# Reading the interface of a minibinder for a DKNYY family protein

The target is a DKNYY family protein from Flavobacterium.

Target sequence: MKLLLQLLFLFFINFTFSQDYREATILFNDSSSVKGFGEIRNNTIYFKVKQEDNPSKWSYDITKGLLFSGYGYSEKYEYVKFDKNTNPKIMEVVEEGKLTLYKYSKSVYRNNGGIFQNGLTIYSSSSEDLKETFYVKRKNAELATDISFSFKFRSKIYFADCEKIIEKINNGKFNKKNIPEMVYYYNDYCGETEDDTN

Starting binder sequence: QTQDERIQDRANNLEEAFVNAKTLDQFVEVAEKTTKFVQELLAIRARDGPDPEVDDAIDHMTKFLQKVLKRVAELQ

The predicted pose of the binder on its target:
């Protein structure tokens, strides 16, 4: 029994240390970049050149974002301005094209129910979950647009230049649950096409 | 049907009403309805505790109300 508990403890220790910083390239607003290792916490980029280094903190004032690499694919995160009175938030770049699609993920708590009596909580249950919000941005826009909230109205206004998207919104084929599919469609079929003809 | 669906429907209708409004009286009506909606959302939050969809709606509709009130002020 004691030996088994000791082996389990060593096993858990190894798991903890194996999840430190990922291979990444930090991207600066002046278009320069540095390869190293990075992590994102609380809207802040933590970056180090070597895994044994102490990390430095970076934010939206001079940093464009962080490009994770390794594992056979890349994930790009950028600071996105979506409101003139709110500091930029770091978001995942999901699709680039005529429109850029950003995904903002936030940890939230949900009440799963409870037992309440005479204004006193006797039992309560909650869980941590992820709320995903999609933002879209045209190349010439200063602010990204939250397309997840008030989806039907905002999407009809935002995509008014593409009749096929409007039709799919009206018949439910595009909805809040498949915003990435709608943006992929727009980038492939809609928007201003710059013909090579003069 | 669901609380989230009702919240989204009311938000859709208010934002649409703002875009379609043409007169001061219409903008004032949008402001009044938006204020009532925010008050109802705050009451839900007070009753049931934090909820991500309610909290998101409070944030969006409060910012929207500021935009509506700015338009009302411009037309007075």
């Amino acid at each position: 029994m004691k030996l088994l508990l000791q082996l389990l403890f060593l096993f858990f220790i190894n798991f903890t240390f194996s999840q430190d910083y990922r291979e990444a390239t930090i991207l600066f607003n002046d278009s320069s970049s540095v390869k190293g290792f990075g992590e994102i916490r609380n809207n802040t980029i933590y970056f180090k050149v070597k895994q044994e280094d102490n990390p430095s903190k970076w934010s939206y004032d001079i940093t464009k974002g962080l490009l994770f690499s390794g594992y056979g694919y890349s994930e790009k995160y950028e600071y996105v301005k979506f409101d003139k009175n709110t500091n930029p938030k770091i978001m995942e770049v999901v699709e680039e094209g005529k429109l850029t699609l950003y995904k903002y993920s936030k940890s939230v708590y949900r009440n799963n129910g409870g037992i309440f009596q005479n204004g006193l909580t006797i039992y309560s249950s909650s869980s941590e979950d992820l709320k995903e919000t999609f933002y879209v941005k045209r190349k010439n826009a200063e602010l990204a647009t939250d397309i997840s909230f008030s989806f039907k109205f905002r999407s009809k206004i935002y995509f008014a230049d593409c009749e096929k998207i409007i039709e799919k919104i009206n018949n439910g084929k595009f909805n809040k649950k498949n915003i990435p599919e709608m943006v992929y469609y727009y980038n492939d079929y809609c928007g201003e096409t710059e013909d090579d003809t003069n | 049907q669901t609380q989230d669906e009702r919240i989204q429907d009311r938000a859709n209708n208010l934002e649409e009403a703002f875009v379609n409004a043409k007169t001061l009286d219409q903008f004032v009506e949008v402001a009044e309805k938006t204020t009532k909606f925010v008050q109802e959302l705050l009451a839900i939050r007070a009753r049931d505790g934090p909820d991500p969809e309610v909290d998101d709606a409070i944030d969006h509709m409060t910012k929207f109300l500021q935009k509506v009130l700015k338009r009302v002020a411009e037309l007075q």

Every structure and binding outcome here is a computed prediction, with no measurement behind it.

## 1. Q8→A

Binder Q8, in helix 1, rests against target F149 and hydrogen-bonds to the backbone of target S150. True or false: with the mutation Q8→A, the binder is predicted to bind less well than the starting design, our reference?

True, and the reference stays. The model cannot place the variant reliably, perhaps because alanine has neither glutamine's reach nor its hydrogen-bonding amide.

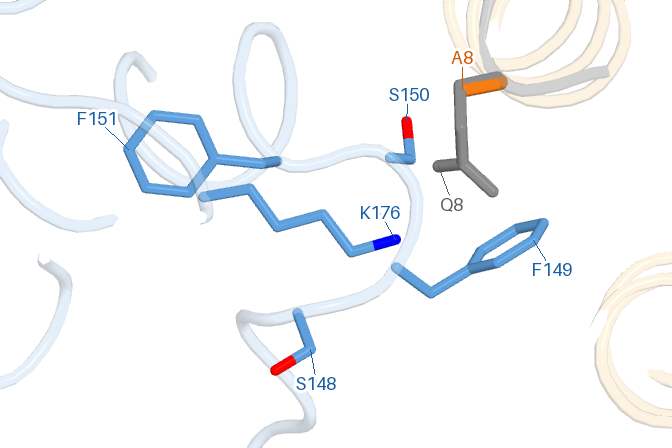
Q8→A laid onto the earlier pose near target F149 and S150, with the old side chain gray, the new one orange and target residues blue. In every panel, a dashed line is a polar contact in that particular model; only those that persist from model to model count as bonds in the text.

## 2. E15→V and H60→F

Binder E15, in helix 1, hydrogen-bonds to target S150, touches F153 and forms a salt bridge with R154. Binder H60, in helix 3, hydrogen-bonds to target D146 and R154 and leans on F149. So if we introduce E15→V and H60→F, does predicted binding go down?

Yes, it drops, and no dependable complex emerges. Losing polar bonds is a plausible cause, though we cannot divide the blame between the mutations.

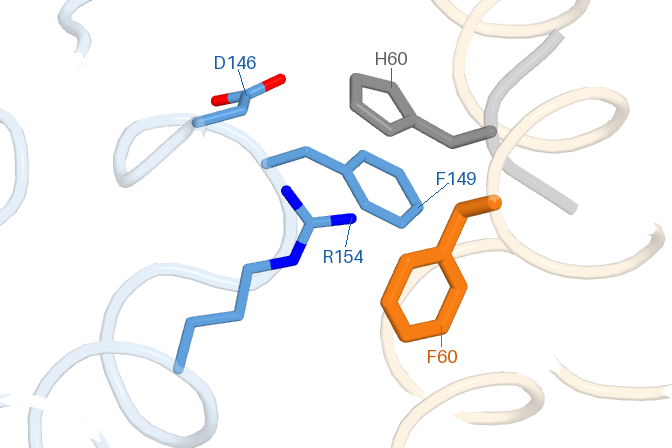
H60→F beside target D146, F149 and R154.

## 3. Q8→M and G49→A

Binder Q8 meets target F149 and S150, while binder G49 sits in a loop without lasting target contact. What do Q8→M and G49→A do to the interaction?

They are predicted to loosen it, leaving the binder's position uncertain. Methionine offers length without an amide, and alanine may restrict the loop; either could matter.

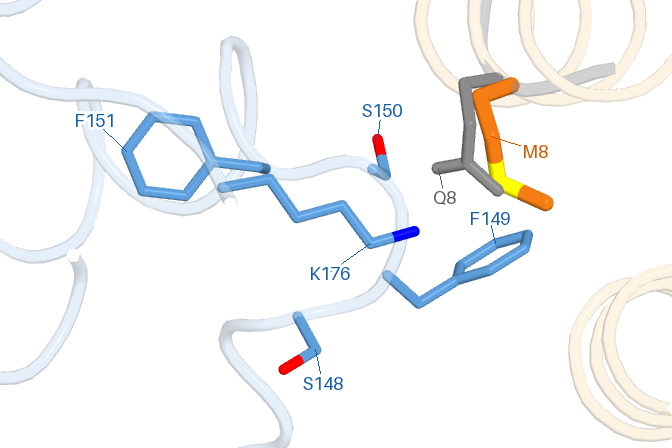
Q8→M laid onto the earlier pose, near target F149 and S150.

## 4. N12→E

Binder N12, in helix 1, lies against target S150 and F153, hydrogen-bonding to the former and to the latter's backbone. Suppose someone swaps in N12→E. Would that be an upgrade for binding?

Yes, a large predicted upgrade, and this becomes the reference. E12 still touches both residues, but now also lies against target K152 and hydrogen-bonds to its backbone. Elsewhere, binder D51 gains a salt bridge with target R110. A negative side chain may suit this lysine-bearing end of a target helix.

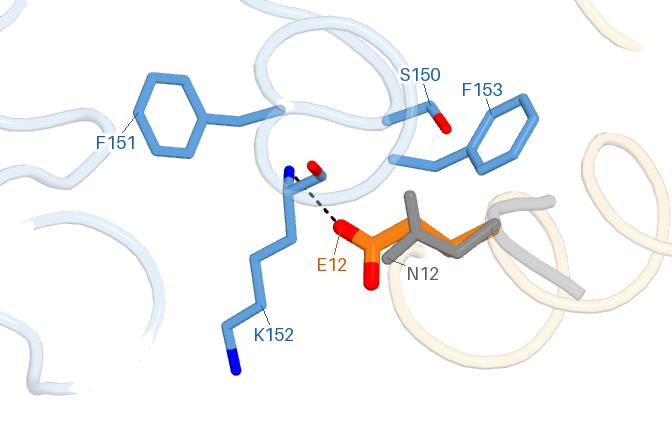
N12→E among target S150, K152 and F153.

## 5. E53→L

Binder E53, in helix 3, forms a salt bridge with target K131. What happens to affinity when E53→L is introduced?

Predicted affinity falls, so E53 stays. Leucine only grazes K131, and the lost charge pairing is the likely cost.

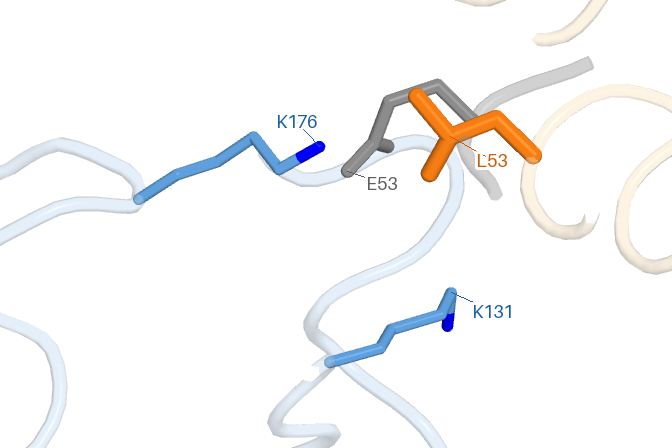
E53→L with target K131 and K176.

## 6. Q8→I and E16→L

In helix 1, binder Q8 contacts target F149 and S150, and binder E16 rests on target F153. True or false: with Q8→I and E16→L, predicted binding falls short of the reference?

True, by a wide margin, and the model finds no convincing arrangement. Isoleucine cannot make glutamine's hydrogen bond, which fits rounds 1 and 3, but E16→L may contribute.

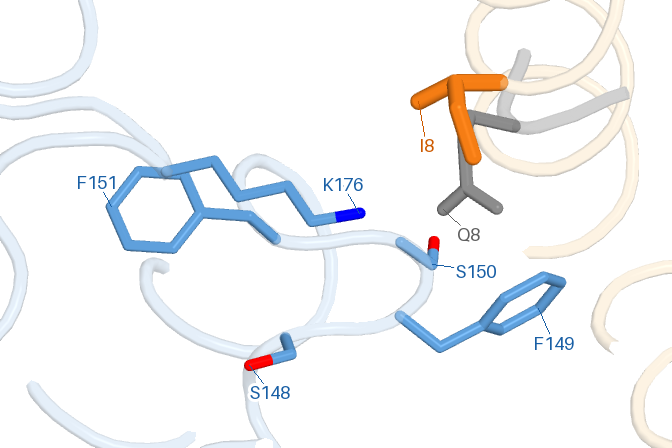
Q8→I near target F149, S150 and K176.

## 7. E53→F and H60→M

Binder E53 pairs with target K131, while binder H60, in this reference, hydrogen-bonds to target D146 and touches F149. So if we introduce E53→F and H60→M, does binding go down?

Yes, the prediction drops sharply, with no trustworthy placement. Both mutations put nonpolar groups where charged target residues had polar partners, probably a poor exchange.

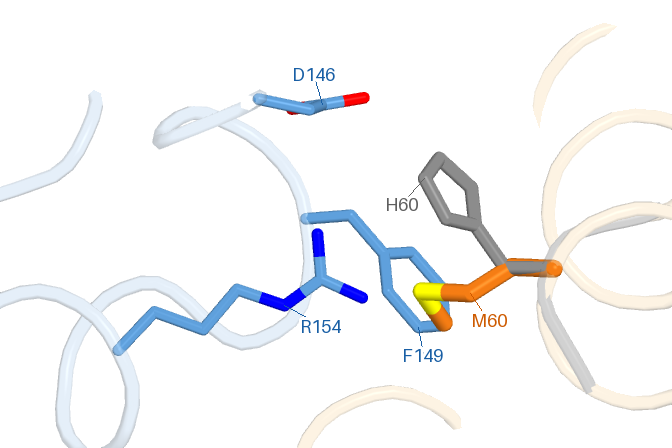
H60→M laid onto the earlier pose, beside target D146, F149 and R154.

## 8. E12→T and E16→Q

Binder E12 touches target S150, K152 and F153, and binder E16 also meets F153. Can you say what E12→T and E16→Q do to the interaction?

They loosen it greatly in the model, and the binding geometry is unresolved. Removing negative charge near target K152 might hurt, as might placing branched threonine in a helix; neither mutation is tested alone.

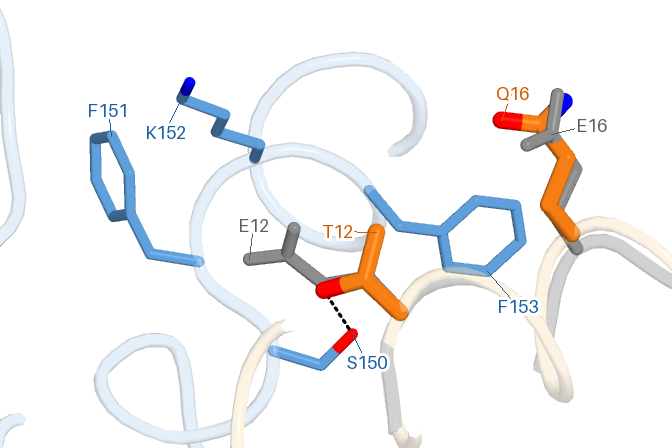
E12→T and E16→Q with target S150, K152 and F153.

## 9. A11→L and A57→K

Binder A11, in helix 1, and A57, in helix 3, both sit against target F149. Suppose someone swaps in A11→L and A57→K. Would that be an upgrade?

No, a steep predicted downgrade, without a reliable complex to inspect. The small alanines probably leave room for the phenylalanine ring, which larger side chains could crowd out.

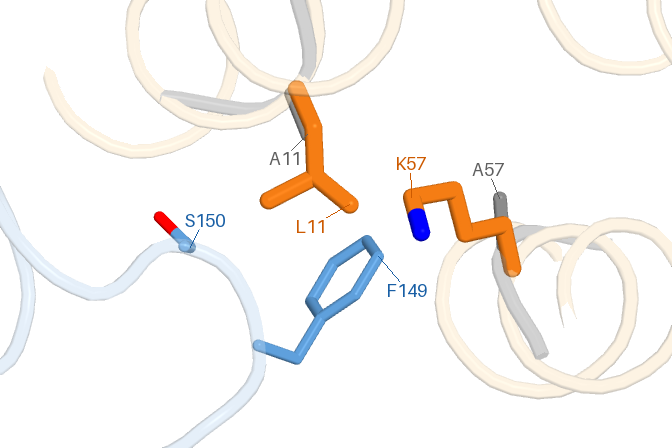
A11→L and A57→K laid onto the earlier pose, by target F149 and S150.

## 10. H60→Y

Binder H60 lies against target F149 and hydrogen-bonds to D146. What happens to affinity when H60→Y is introduced alone?

Computed affinity falls a long way, and the binder finds no clear seat. This isolates position 60: an aromatic ring with a hydrogen-bonding group is not sufficient. Histidine's smaller size and the placement of its nitrogens probably matter.

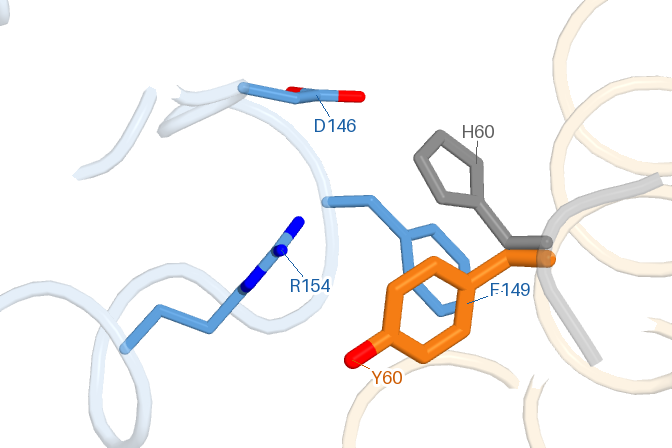
H60→Y next to target D146, F149 and R154.

## 11. D51→M and M61→Y

Binder loop residue D51 forms a salt bridge with target R110, and binder M61, in helix 3, touches target F149. True or false: with D51→M and M61→Y, the binder is expected to bind less well than the reference?

True, far less well, and its placement is uncertain. Methionine cannot keep the salt bridge, and rigid tyrosine may crowd F149; either could explain the result.

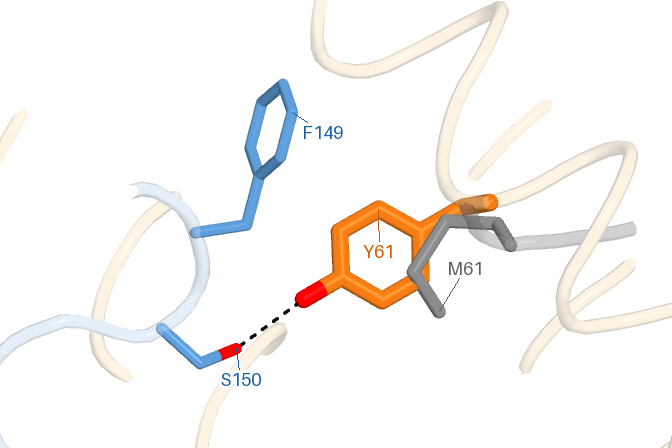
M61→Y beside target F149 and S150.

## 12. E12→S and E53→D

Binder E12 lies along target S150, K152 and F153, and binder E53 pairs with target K131. So if we introduce E12→S and E53→D, does binding go down?

No, predicted binding goes up, and both mutations enter the reference. S12 hydrogen-bonds to target S150 and the F153 backbone, while D53 forms salt bridges with target R110 and K131. Binder D4 and D9 gain bridges to target K176 and K152, respectively, as binder D51 and D56 lose theirs to R110 and K131. The shorter side chains may let the helices settle differently, but the credit belongs to the pair.

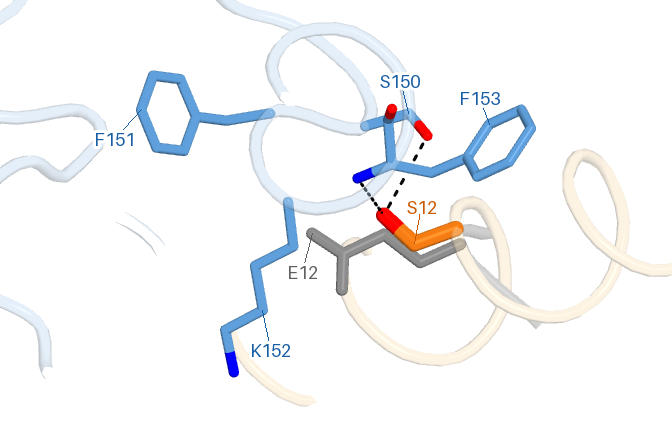
E12→S among target S150, K152 and F153.

## 13. V19→H and L42→Q

Binder V19, in helix 1, touches target F153, whereas binder L42, in helix 2, has no consistent target contact. What do V19→H and L42→Q do to the interaction?

They are predicted to tighten it, and both are carried forward. H19 keeps F153 and also reaches target I157, while Q42 makes no lasting contact. The ring's broader coverage of the target helix is a likely reason, although Q42 could act indirectly.

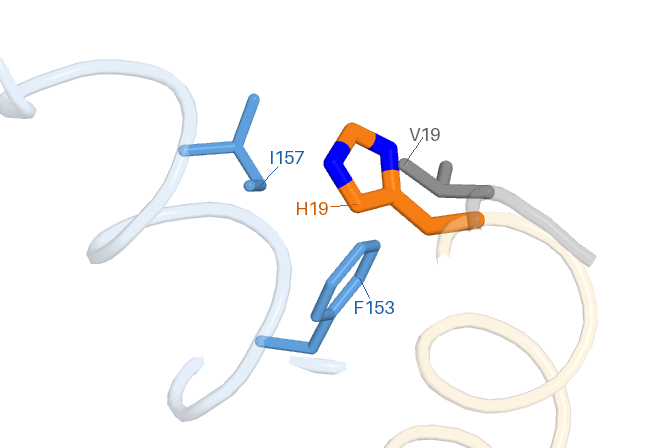
V19→H with target F153 and I157.

## 14. Q8→E and H19→N

Binder Q8 meets target F149 and the S150 backbone, and binder H19 covers target F153 and I157. Suppose someone swaps in Q8→E and H19→N. Would that be an upgrade?

No, a predicted downgrade, so the reference stands. E8 hydrogen-bonds to the backbones of target S150 and F151 and forms a salt bridge with K176, but leaves F149, and binder D4 loses its own bridge to K176. N19 keeps target F153 but not I157. The new bridge seems merely to replace an old one, while packing is lost at both positions.

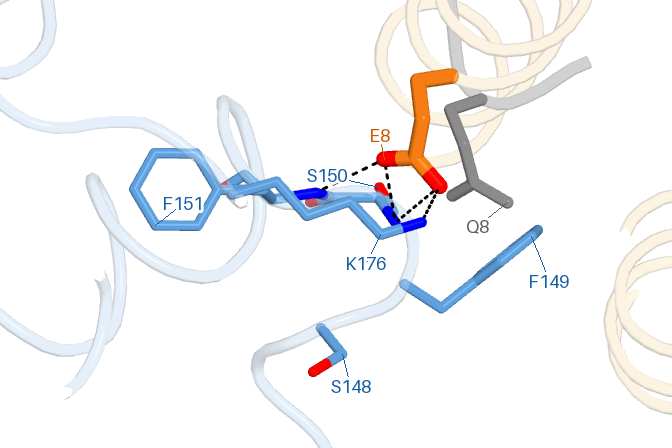
Q8→E near target F149, S150, F151 and K176.

## 15. H19→V and D48→L

Binder H19 rests on target F153 and I157, and binder D48, in helix 2, makes a backbone hydrogen bond to target N111. What happens to affinity when H19→V and D48→L are introduced?

Predicted affinity falls steeply, and neither mutation is kept. V19 touches only F153, and L48 has no stable target contact. Losing I157 fits rounds 13 and 14. Leucine could in principle keep a backbone bond, so its loss suggests a local shift that may add to the cost.

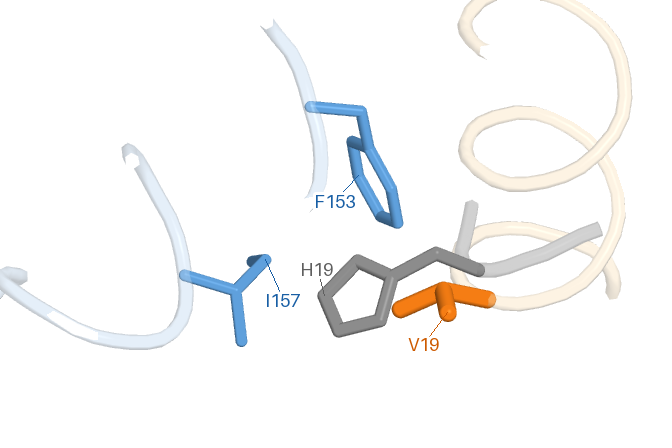
H19→V beside target F153 and I157.

## What does this target want from a binder?

The best design comes from round 13 and is predicted to bind far better than the start, with a confidently modelled interface. Relative to the start, it carries N12→S, V19→H, L42→Q and E53→D.

Final binder sequence: QTQDERIQDRASNLEEAFHNAKTLDQFVEVAEKTTKFVQELQAIRARDGPDPDVDDAIDHMTKFLQKVLKRVAELQ

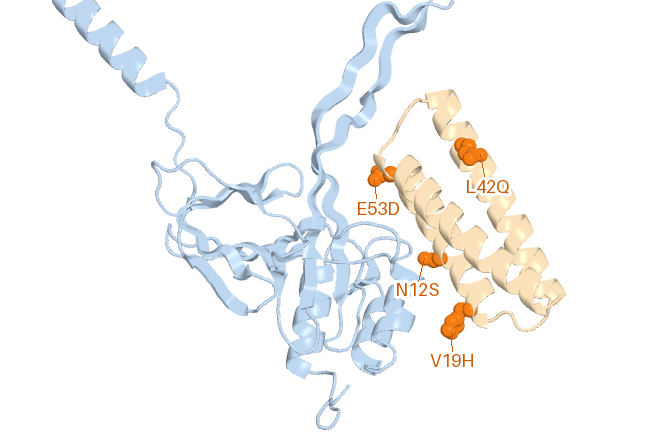
The whole final complex, with the target pale blue, the binder pale orange and side chains that differ from the start as orange spheres.

The predictions favor a snug pocket for target F149, made from binder Q8, A11, A57, H60 and M61. That means small residues at 11 and 57, flexible methionine at 61, glutamine at 8 to bond with the target S150 backbone, and histidine at 60 to bond with target D146.

Around target F153, they favor keeping binder E15, which pairs with target R154, and binder E16, with histidine at 19 reaching target I157. At binder position 12, glutamate outperforms asparagine, and serine, bonded to target S150, does better still when accompanied by binder D53.

At the edges, they favor acidic binder residues facing basic target ones: D4 with K176, D9 with K152, and D53 with R110 and K131. Binder D48 and P50 add backbone hydrogen bonds to target N111.

The predictions disfavor bulk around target F149 and nonpolar replacements for polar contacts. The evidence is most direct at binder positions 8, 12, 53 and 60, each of which is mutated alone; the other preferences rest on paired mutations or modelled contacts.